The target was a bacterial YlxR family protein.

Target sequence: MERTCLVTKTKAHPSALLRFTVQNGQLVFDETFKASGRGGYVLKDKVALEKLPKLAGKIAYFLKKKKVEVSLDELEKVKAQALIN

Starting nanobody, numbered sequentially along the chain: EVQLVESGGGLVQPGGSLRLSCTASGMVFNILEIGWYRQAPGNQRELAATINDYGIATYADSVKGRFTISRDKNTVYLQMNSLKPEDTAVYYCHLVIRRTPTRIVYYWGQGTQVTVSS

Computed backbone of the complex, before any changes:
């Protein structure tokens, strides 16, 4: 089943996407795609991933959250891992 | 905790003006960006205007020349002139703060309706 990237609006298979959720007010990377709740999807693409910190607010609105906290350290690790693999 | 209080929305005729305000209260420090996004029915939420911590304003192309954003400490204002029916939307205050060197927090207000109709 394809999902739409929040950055590019491109539809892609989940294998080409990262899934993010909001848990306890924090943006969380869902590596296994098994976390409960609604998810936001972003392409494993350098341009899309560079926009991700600025899109945290849009992800929060898409997931119907009024507040989202982002760990830049964790986000950078996820971005680096996604681009290597 | 941070709270955003929006005001200034309403019904106005085409060509009219409205001024939105948003005050951020609570543990508000290290504001990186504050401003307004809007969402019309059936559309995604999109940028209207923001101002960053260097005082640099960013506007959507559709509002340039008609909207002016300004900031006074924890309050941001959006002066909306020459309003068009296409500006009809819910306008959301948006706040980005740096809590620590590595932690950023994003907040959304409840939204205020702007309706431009004859």
């Amino acid at each position: 089943m394809e999902r739409t990237c929040l950055v590019t609006k491109t539809k892609a298979h989940p294998s080409a996407l990262l899934r993010f959720t909001v848990q306890n007010g924090q943006l969380v990377f869902d590596e296994t795609f098994k976390a409960s709740g609604r998810g936001g999807y972003v392409l494993k693409d350098k341009v899309a991933l560079e926009k991700l910190p600025k899109l945290a607010g849009k992800i929060a609105y898409f997931l119907k959250k009024k507040k989202v906290e982002v760990s830049l350290d964790e986000l950078e690790k996820v971005k680096a891992q996604a681009l290597i693999n | 905790e941070v709270q955003l209080v929006e005001s200034g929305g309403g019904l106005v005729q085409p060509g009219g003006s409205l001024r939105l305000s948003c005050t951020a209260s609570g543990m508000v420090f290290n504001i990186l960006e504050i401003g307004w996004y809007r969402q019309a029915p059936g559309n995604q939420r999109e940028l209207a205007a923001t101002i960053n911590d260097y005082g640099i304003a960013t506007y959507a192309d559709s509002v340039k020349g008609r909207f002016t954003i300004s900031r006074d400490k924890n309050t941001v204002y959006l002066q909306m002139n020459s309003l068009k029916p296409e500006d009809t939307a819910v306008y959301y205050c948006h706040l980005v703060i740096r809590r620590t060197p590595t932690r950023i927090v994003y907040y959304w207000g409840q939204g205020t309706q702007v309706t431009v109709s004859s």

All structures and binding outcomes described here came from computation, and none was measured.

The first variant changed the binder's aspartate 53 to glutamate and arginine 103 to serine, and predicted affinity rose. In CDR3, Arg103 had packed against the target's Glu69 and formed a salt bridge with it, whereas Ser103 offered that residue a hydrogen bond. Position 53, in CDR2, had no stable target contact in either form. The salt bridge was evidently dispensable, although neither change could be credited alone. This variant became the reference.

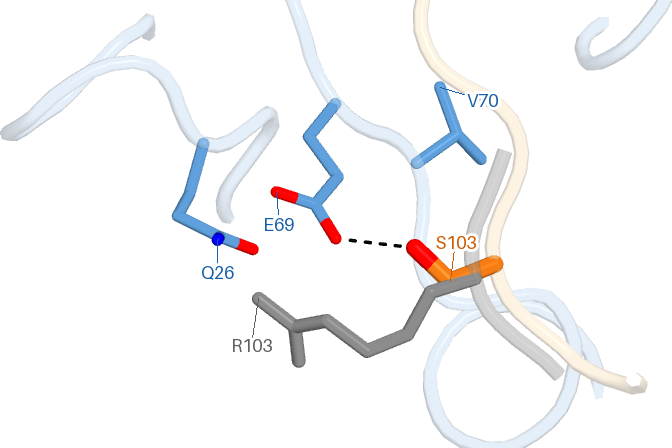
Arginine 103 to serine near the target's Gln26, Glu69 and Val70, with the old side chain gray, the new one orange and target residues blue. In every panel, a dashed line is a polar contact in that particular model; a bond that most other predictions lack is treated as absent in the text.

Changing valine 105 to threonine and tyrosine 106 to leucine, both in CDR3, was predicted to be severely damaging. Val105 had rested against the target's Lys67 and Glu69. Tyr106 had packed against the target's Ala56, Gly57 and Val70, hydrogen-bonded to the backbone of Pro53, and paired its own backbone with Val68. The variant could not be placed reliably on the target, and either change might have been responsible.

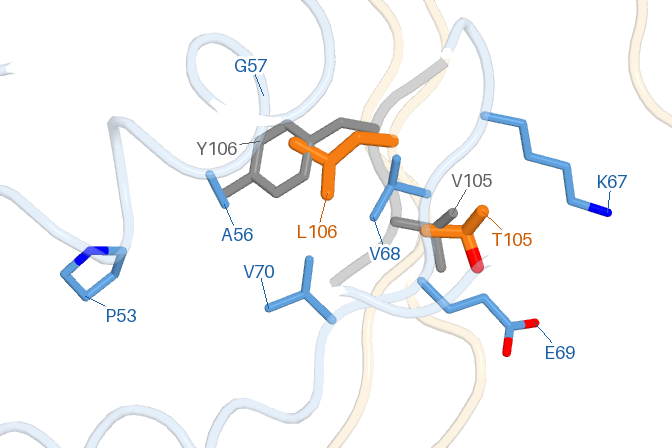
Tyrosine 106 to leucine and valine 105 to threonine, with the target's Pro53, Ala56, Gly57 and Lys67 through Val70.

With serine 103 changed to aspartate and tyrosine 106 to phenylalanine, computed binding went down sharply, and no dependable binding arrangement emerged. Phenylalanine lacks the hydroxyl with which Tyr106 could bond to the backbone of the target's Pro53. Aspartate, meanwhile, put a negative charge where Ser103 had bonded to the target's Glu69. Repulsion was a plausible cause, but the two effects were not separated.

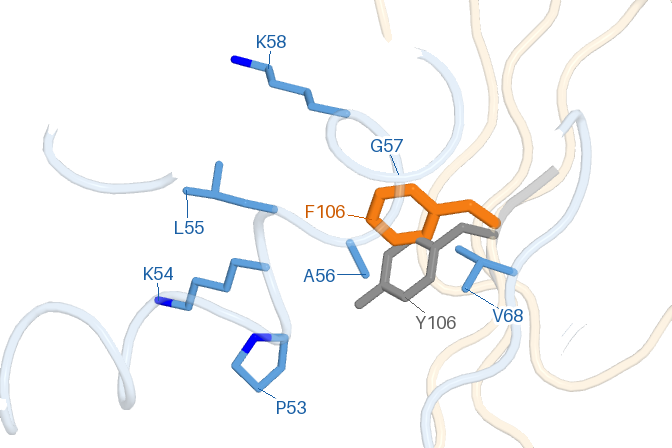
Tyrosine 106 to phenylalanine, laid onto the reference pose, with the target's Pro53 through Lys58 and Val68.

A change of arginine 99 to lysine in CDR3 was predicted to be tolerated, with binding about level. Both residues packed against the target's Glu69 and formed a salt bridge with it. This suggested that a positive charge on a long, flexible side chain served here without arginine's particular shape. The reference kept Arg99.

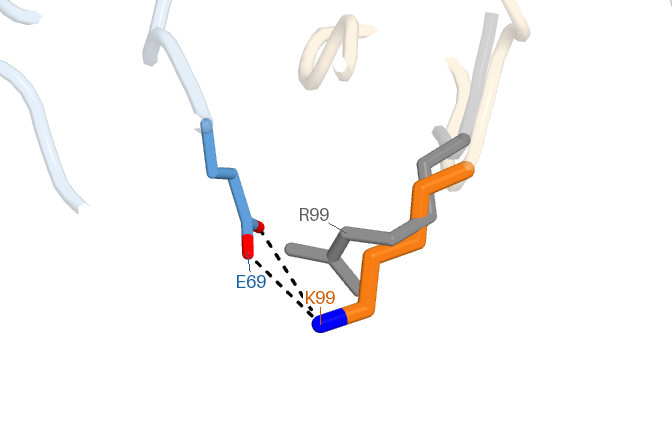
Arginine 99 to lysine beside the target's Glu69.

Next, tyrosine 106 was changed to alanine, which was predicted to strengthen binding. Alanine gave up the hydrogen bond to the target's Pro53 and the packing against Gly57 and Val70, but kept the contact with Ala56 and the backbone bond to Val68. Elsewhere, the binder's framework residue Gln39 gained packing and a hydrogen bond with the target's Tyr61, as it had in the starting design. A small side chain may have let the binder settle more comfortably against the helix carrying Ala56. The tyrosine hydroxyl was thus not required, and this variant became the reference.

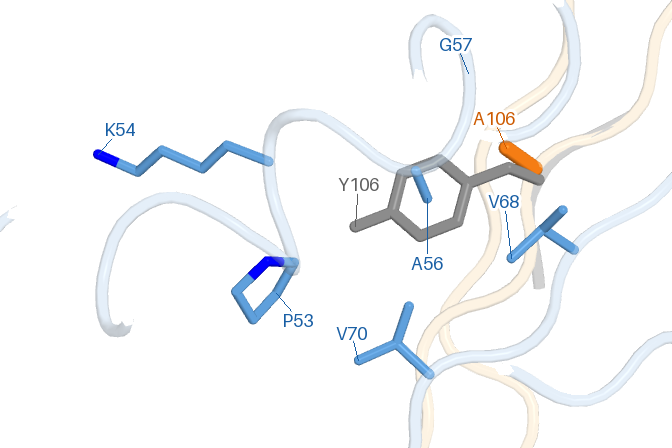
Tyrosine 106 to alanine among the target's Pro53, Lys54, Ala56, Gly57, Val68 and Val70.

Predicted affinity fell steeply when histidine 94, at the base of CDR3, was changed to asparagine. His94 had only grazed the target's Gly57, yet the variant had no trustworthy placement. So slight a contact did not explain the loss; the histidine may have helped to support the loop.

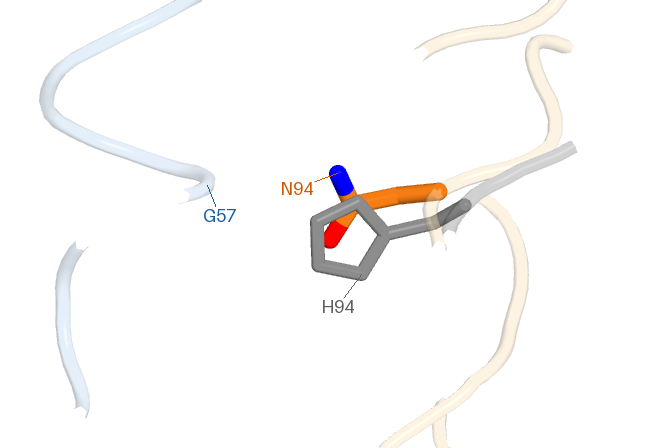
Histidine 94 to asparagine near the target's Gly57.

Changing alanine 106 to aspartate was predicted to weaken binding greatly, leaving the position of the binder uncertain. Ala106 had set its methyl group against the target's Ala56 while its backbone bonded to Val68. A carboxylate there would probably have lost contact with water without finding a good partner, a cost that neither alanine nor the earlier tyrosine had to pay.

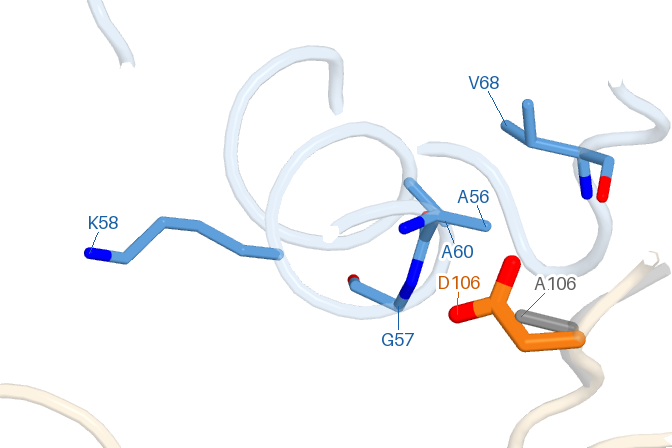
Alanine 106 to aspartate, laid onto the reference pose, with the target's Ala56, Gly57, Lys58, Ala60 and Val68.

The next variant changed isoleucine 104 to serine and valine 105 to threonine, and computed binding went down a long way. In the reference, Ile104 shared a backbone hydrogen bond with the target's Val70, and Val105 lay against Lys67 and Glu69. No convincing complex was obtained. Serine can make the same backbone bond, but it favors an extended strand less than isoleucine does, and both changes made this stretch of CDR3 more polar.

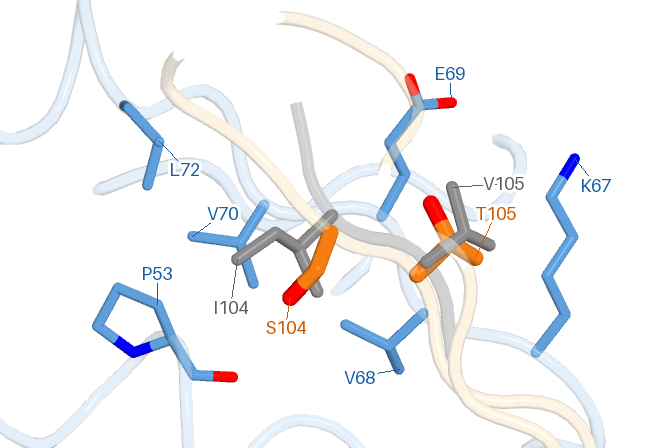
Isoleucine 104 to serine and valine 105 to threonine, laid onto the reference pose, with the target's Pro53, Lys67 through Val70 and Leu72.

Together, the CDR3 changes arginine 98 to serine and tyrosine 107 to histidine were predicted to be highly damaging. Arg98 had made only marginal contact with the target's Leu72, while Tyr107 had packed against Lys67. An aromatic ring suits the long hydrocarbon stem of lysine, and histidine's smaller, more polar ring may have covered it poorly. With no reliable placement, however, a role for position 98 could not be excluded.

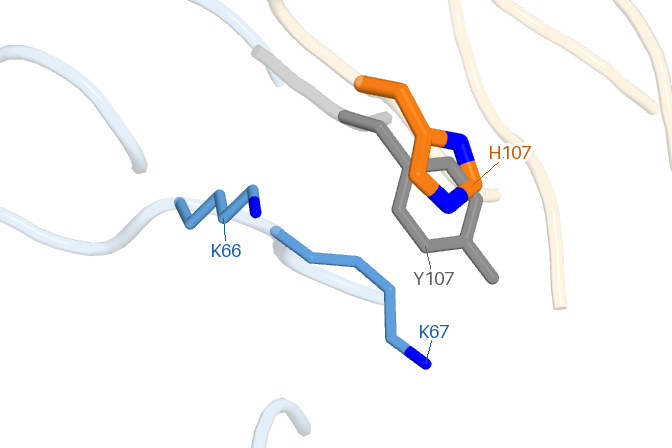
Tyrosine 107 to histidine beside the target's Lys66 and Lys67.

When valine 105 was changed to threonine and alanine 106 to glutamine, predicted affinity fell markedly, and the binding arrangement was unresolved. Threonine retains valine's branched shape but would present a hydroxyl where valine met the target's Lys67 and Glu69. Glutamine would bring a longer polar group up to the target's Ala56. Every variant containing Thr105 had fared poorly, but each also carried another change.

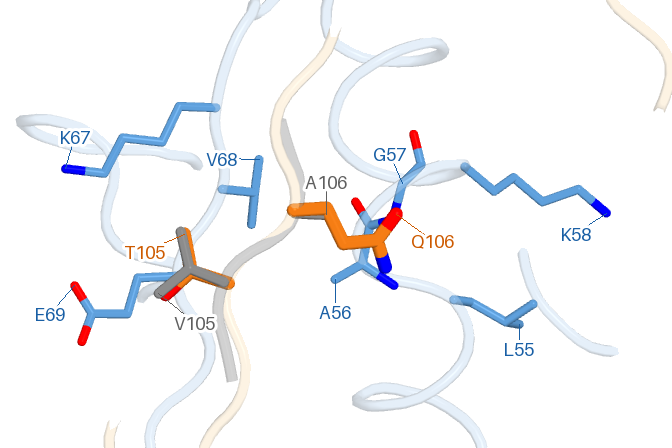
Alanine 106 to glutamine and valine 105 to threonine, laid onto the reference pose, with the target's Leu55 through Lys58 and Lys67 through Glu69.

Changing arginine 99 to glutamate was predicted to weaken binding substantially. The packing and salt bridge with the target's Glu69 gave way to two negative charges lying close together. Since lysine had been tolerated at this position, the comparison pointed to the sign of the charge as the deciding property.

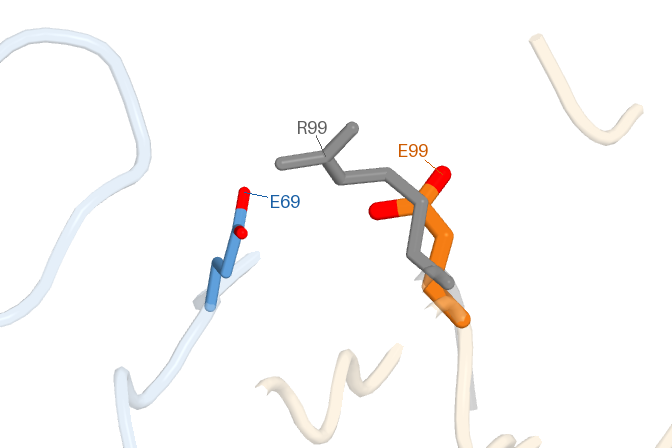
Arginine 99 to glutamate beside the target's Glu69.

Computed binding went down heavily with histidine 94 changed to threonine and serine 103 to glutamine, and the binder had no well-defined position. Ser103 had both packed against and hydrogen-bonded to the target's Glu69, while His94 had only brushed Gly57. Glutamine can also donate a hydrogen bond, so those contacts offered no clear explanation. The earlier result with Asn94 made loss of the histidine a reasonable suspect.

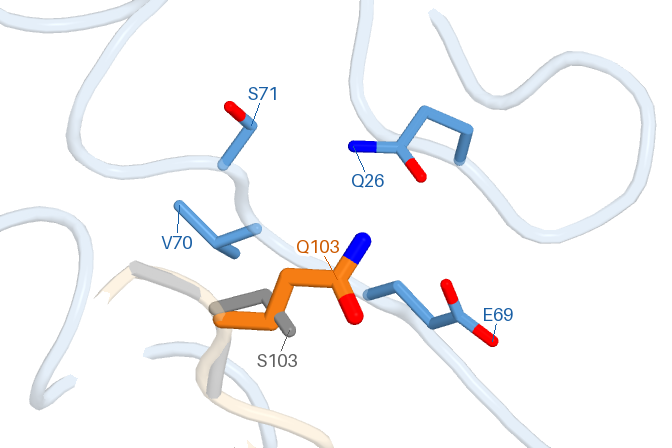
Serine 103 to glutamine near the target's Gln26, Glu69, Val70 and Ser71.

A variant changing serine 103 to glutamate and alanine 106 to leucine was predicted to be strongly damaging. Glu103 placed a like charge near the target's Glu69, where serine had supplied a hydrogen bond. Leu106 kept the contact with the target's Ala56 and the backbone bond to Val68, and added packing against Lys54, but the binder shifted on the target. The extra packing did not rescue the pair. Repulsion was a likely contributor, although leucine's shape may also have mattered.

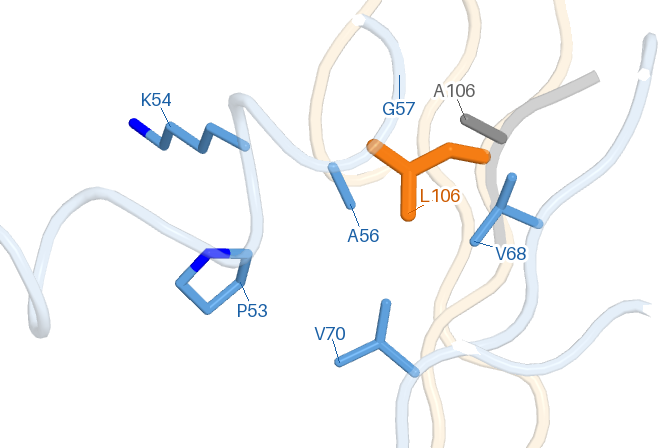
Alanine 106 to leucine among the target's Pro53, Lys54, Ala56, Gly57, Val68 and Val70.

After alanine 106 was changed to glutamine and tyrosine 107 to aspartate, predicted affinity fell far below that of the reference. The changes replaced the methyl group against the target's Ala56 and the ring against Lys67, and no credible complex was found. Aspartate might have been expected to attract the lysine, but any such benefit was insufficient alongside Gln106.

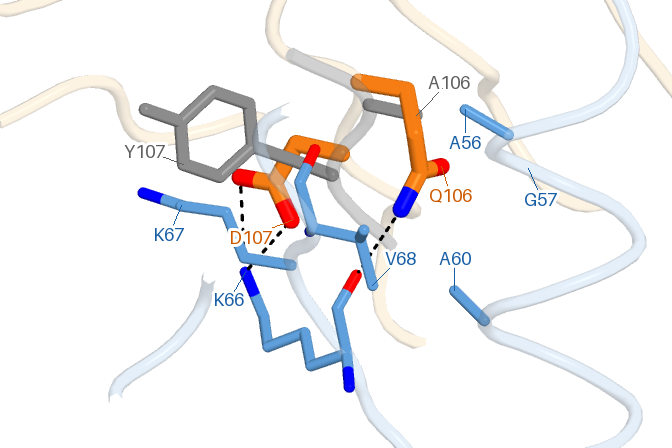
Alanine 106 to glutamine and tyrosine 107 to aspartate, with the target's Ala56, Gly57, Ala60 and Lys66 through Val68.

On its own, changing valine 105 to aspartate was predicted to weaken binding severely, and the variant could not be positioned with confidence. Valine had packed against the target's oppositely charged Lys67 and Glu69. Aspartate offers little nonpolar surface, is a poor strand former, and could have been repelled by Glu69. A nearby lysine was evidently not enough to make an acid suitable here.

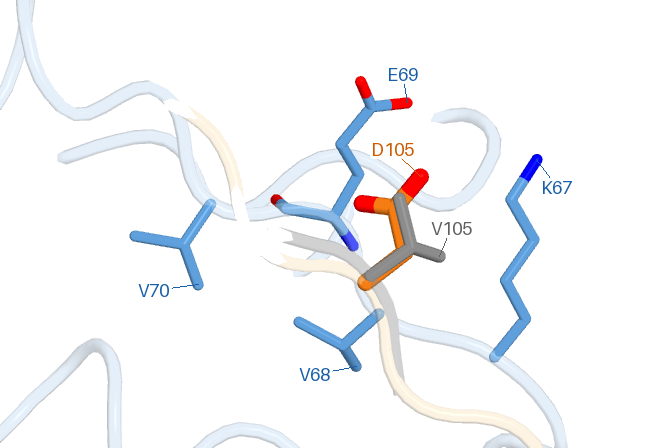
Valine 105 to aspartate, laid onto the reference pose, with the target's Lys67 through Val70.

Changing the binder's phenylalanine 29 to arginine in CDR1 and alanine 57 to isoleucine in CDR2 was predicted to be advantageous. Neither position had a persistent target contact before or after. Elsewhere, the binder's Glu1 gained a salt bridge with the target's Lys67, while its Gln39 lost the packing and hydrogen bond with Tyr61. The effect was presumably indirect and could not be assigned to either change. This variant became the reference.

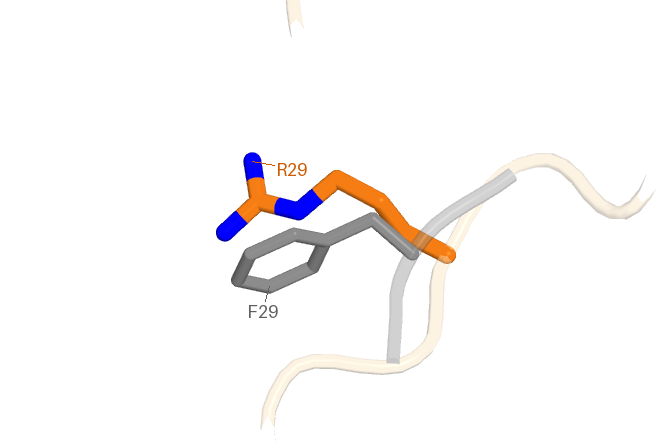
Phenylalanine 29 to arginine, with no target residue close enough to be drawn.

With isoleucine 104 changed to leucine and valine 105 to asparagine, computed binding went down drastically, and no reliable arrangement remained. Ile104 had bonded through its backbone to the target's Val70 and packed against Leu72, while Val105 had contacted Lys67 and Glu69. Leucine preserved nonpolar bulk, but both replacements lack the branching next to the backbone that favors a strand. Asparagine's polarity could also have accounted for the loss.

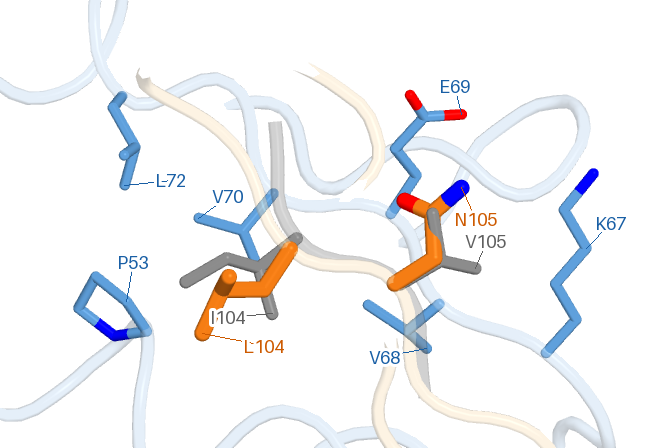
Isoleucine 104 to leucine and valine 105 to asparagine, laid onto the reference pose, with the target's Pro53, Lys67 through Val70 and Leu72.

The best design therefore carried five changes: phenylalanine 29 to arginine, aspartate 53 to glutamate, alanine 57 to isoleucine, arginine 103 to serine and tyrosine 106 to alanine. Its predicted binding was far better than that of the starting nanobody, and its modelled interface was of moderate confidence.

Final sequence: EVQLVESGGGLVQPGGSLRLSCTASGMVRNILEIGWYRQAPGNQRELAATINEYGIITYADSVKGRFTISRDKNTVYLQMNSLKPEDTAVYYCHLVIRRTPTSIVAYWGQGTQVTVSS

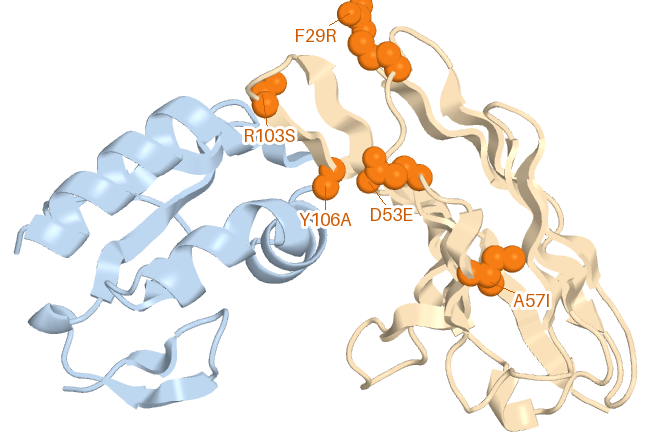
The whole final complex, with the target pale blue, the binder pale orange and side chains that differ from the start shown as orange spheres.

The predictions favored a binder that laid an extended strand along the target's own. Binder residues Thr102, Ile104, Ala106 and Trp108 made backbone hydrogen bonds with the target's Leu72, Val70, Val68 and Lys66, respectively. The framework residues Trp108 and Arg45 also packed against the target's Tyr61, though neither was varied.

Along this strand, the predictions favored branched nonpolar side chains at binder positions 104 and 105, a small alanine at 106 and tyrosine at 107, with the evidence for 104 and 107 coming only from paired changes. Facing the target's Glu69, they favored arginine or lysine at binder position 99 and accommodated a small hydrogen-bonding serine at 103. His94 was worth retaining despite its slight contact. The changes to avoid were acids at 99, 105 and 106, probably also at 103, and polar replacements for the strand's nonpolar side chains.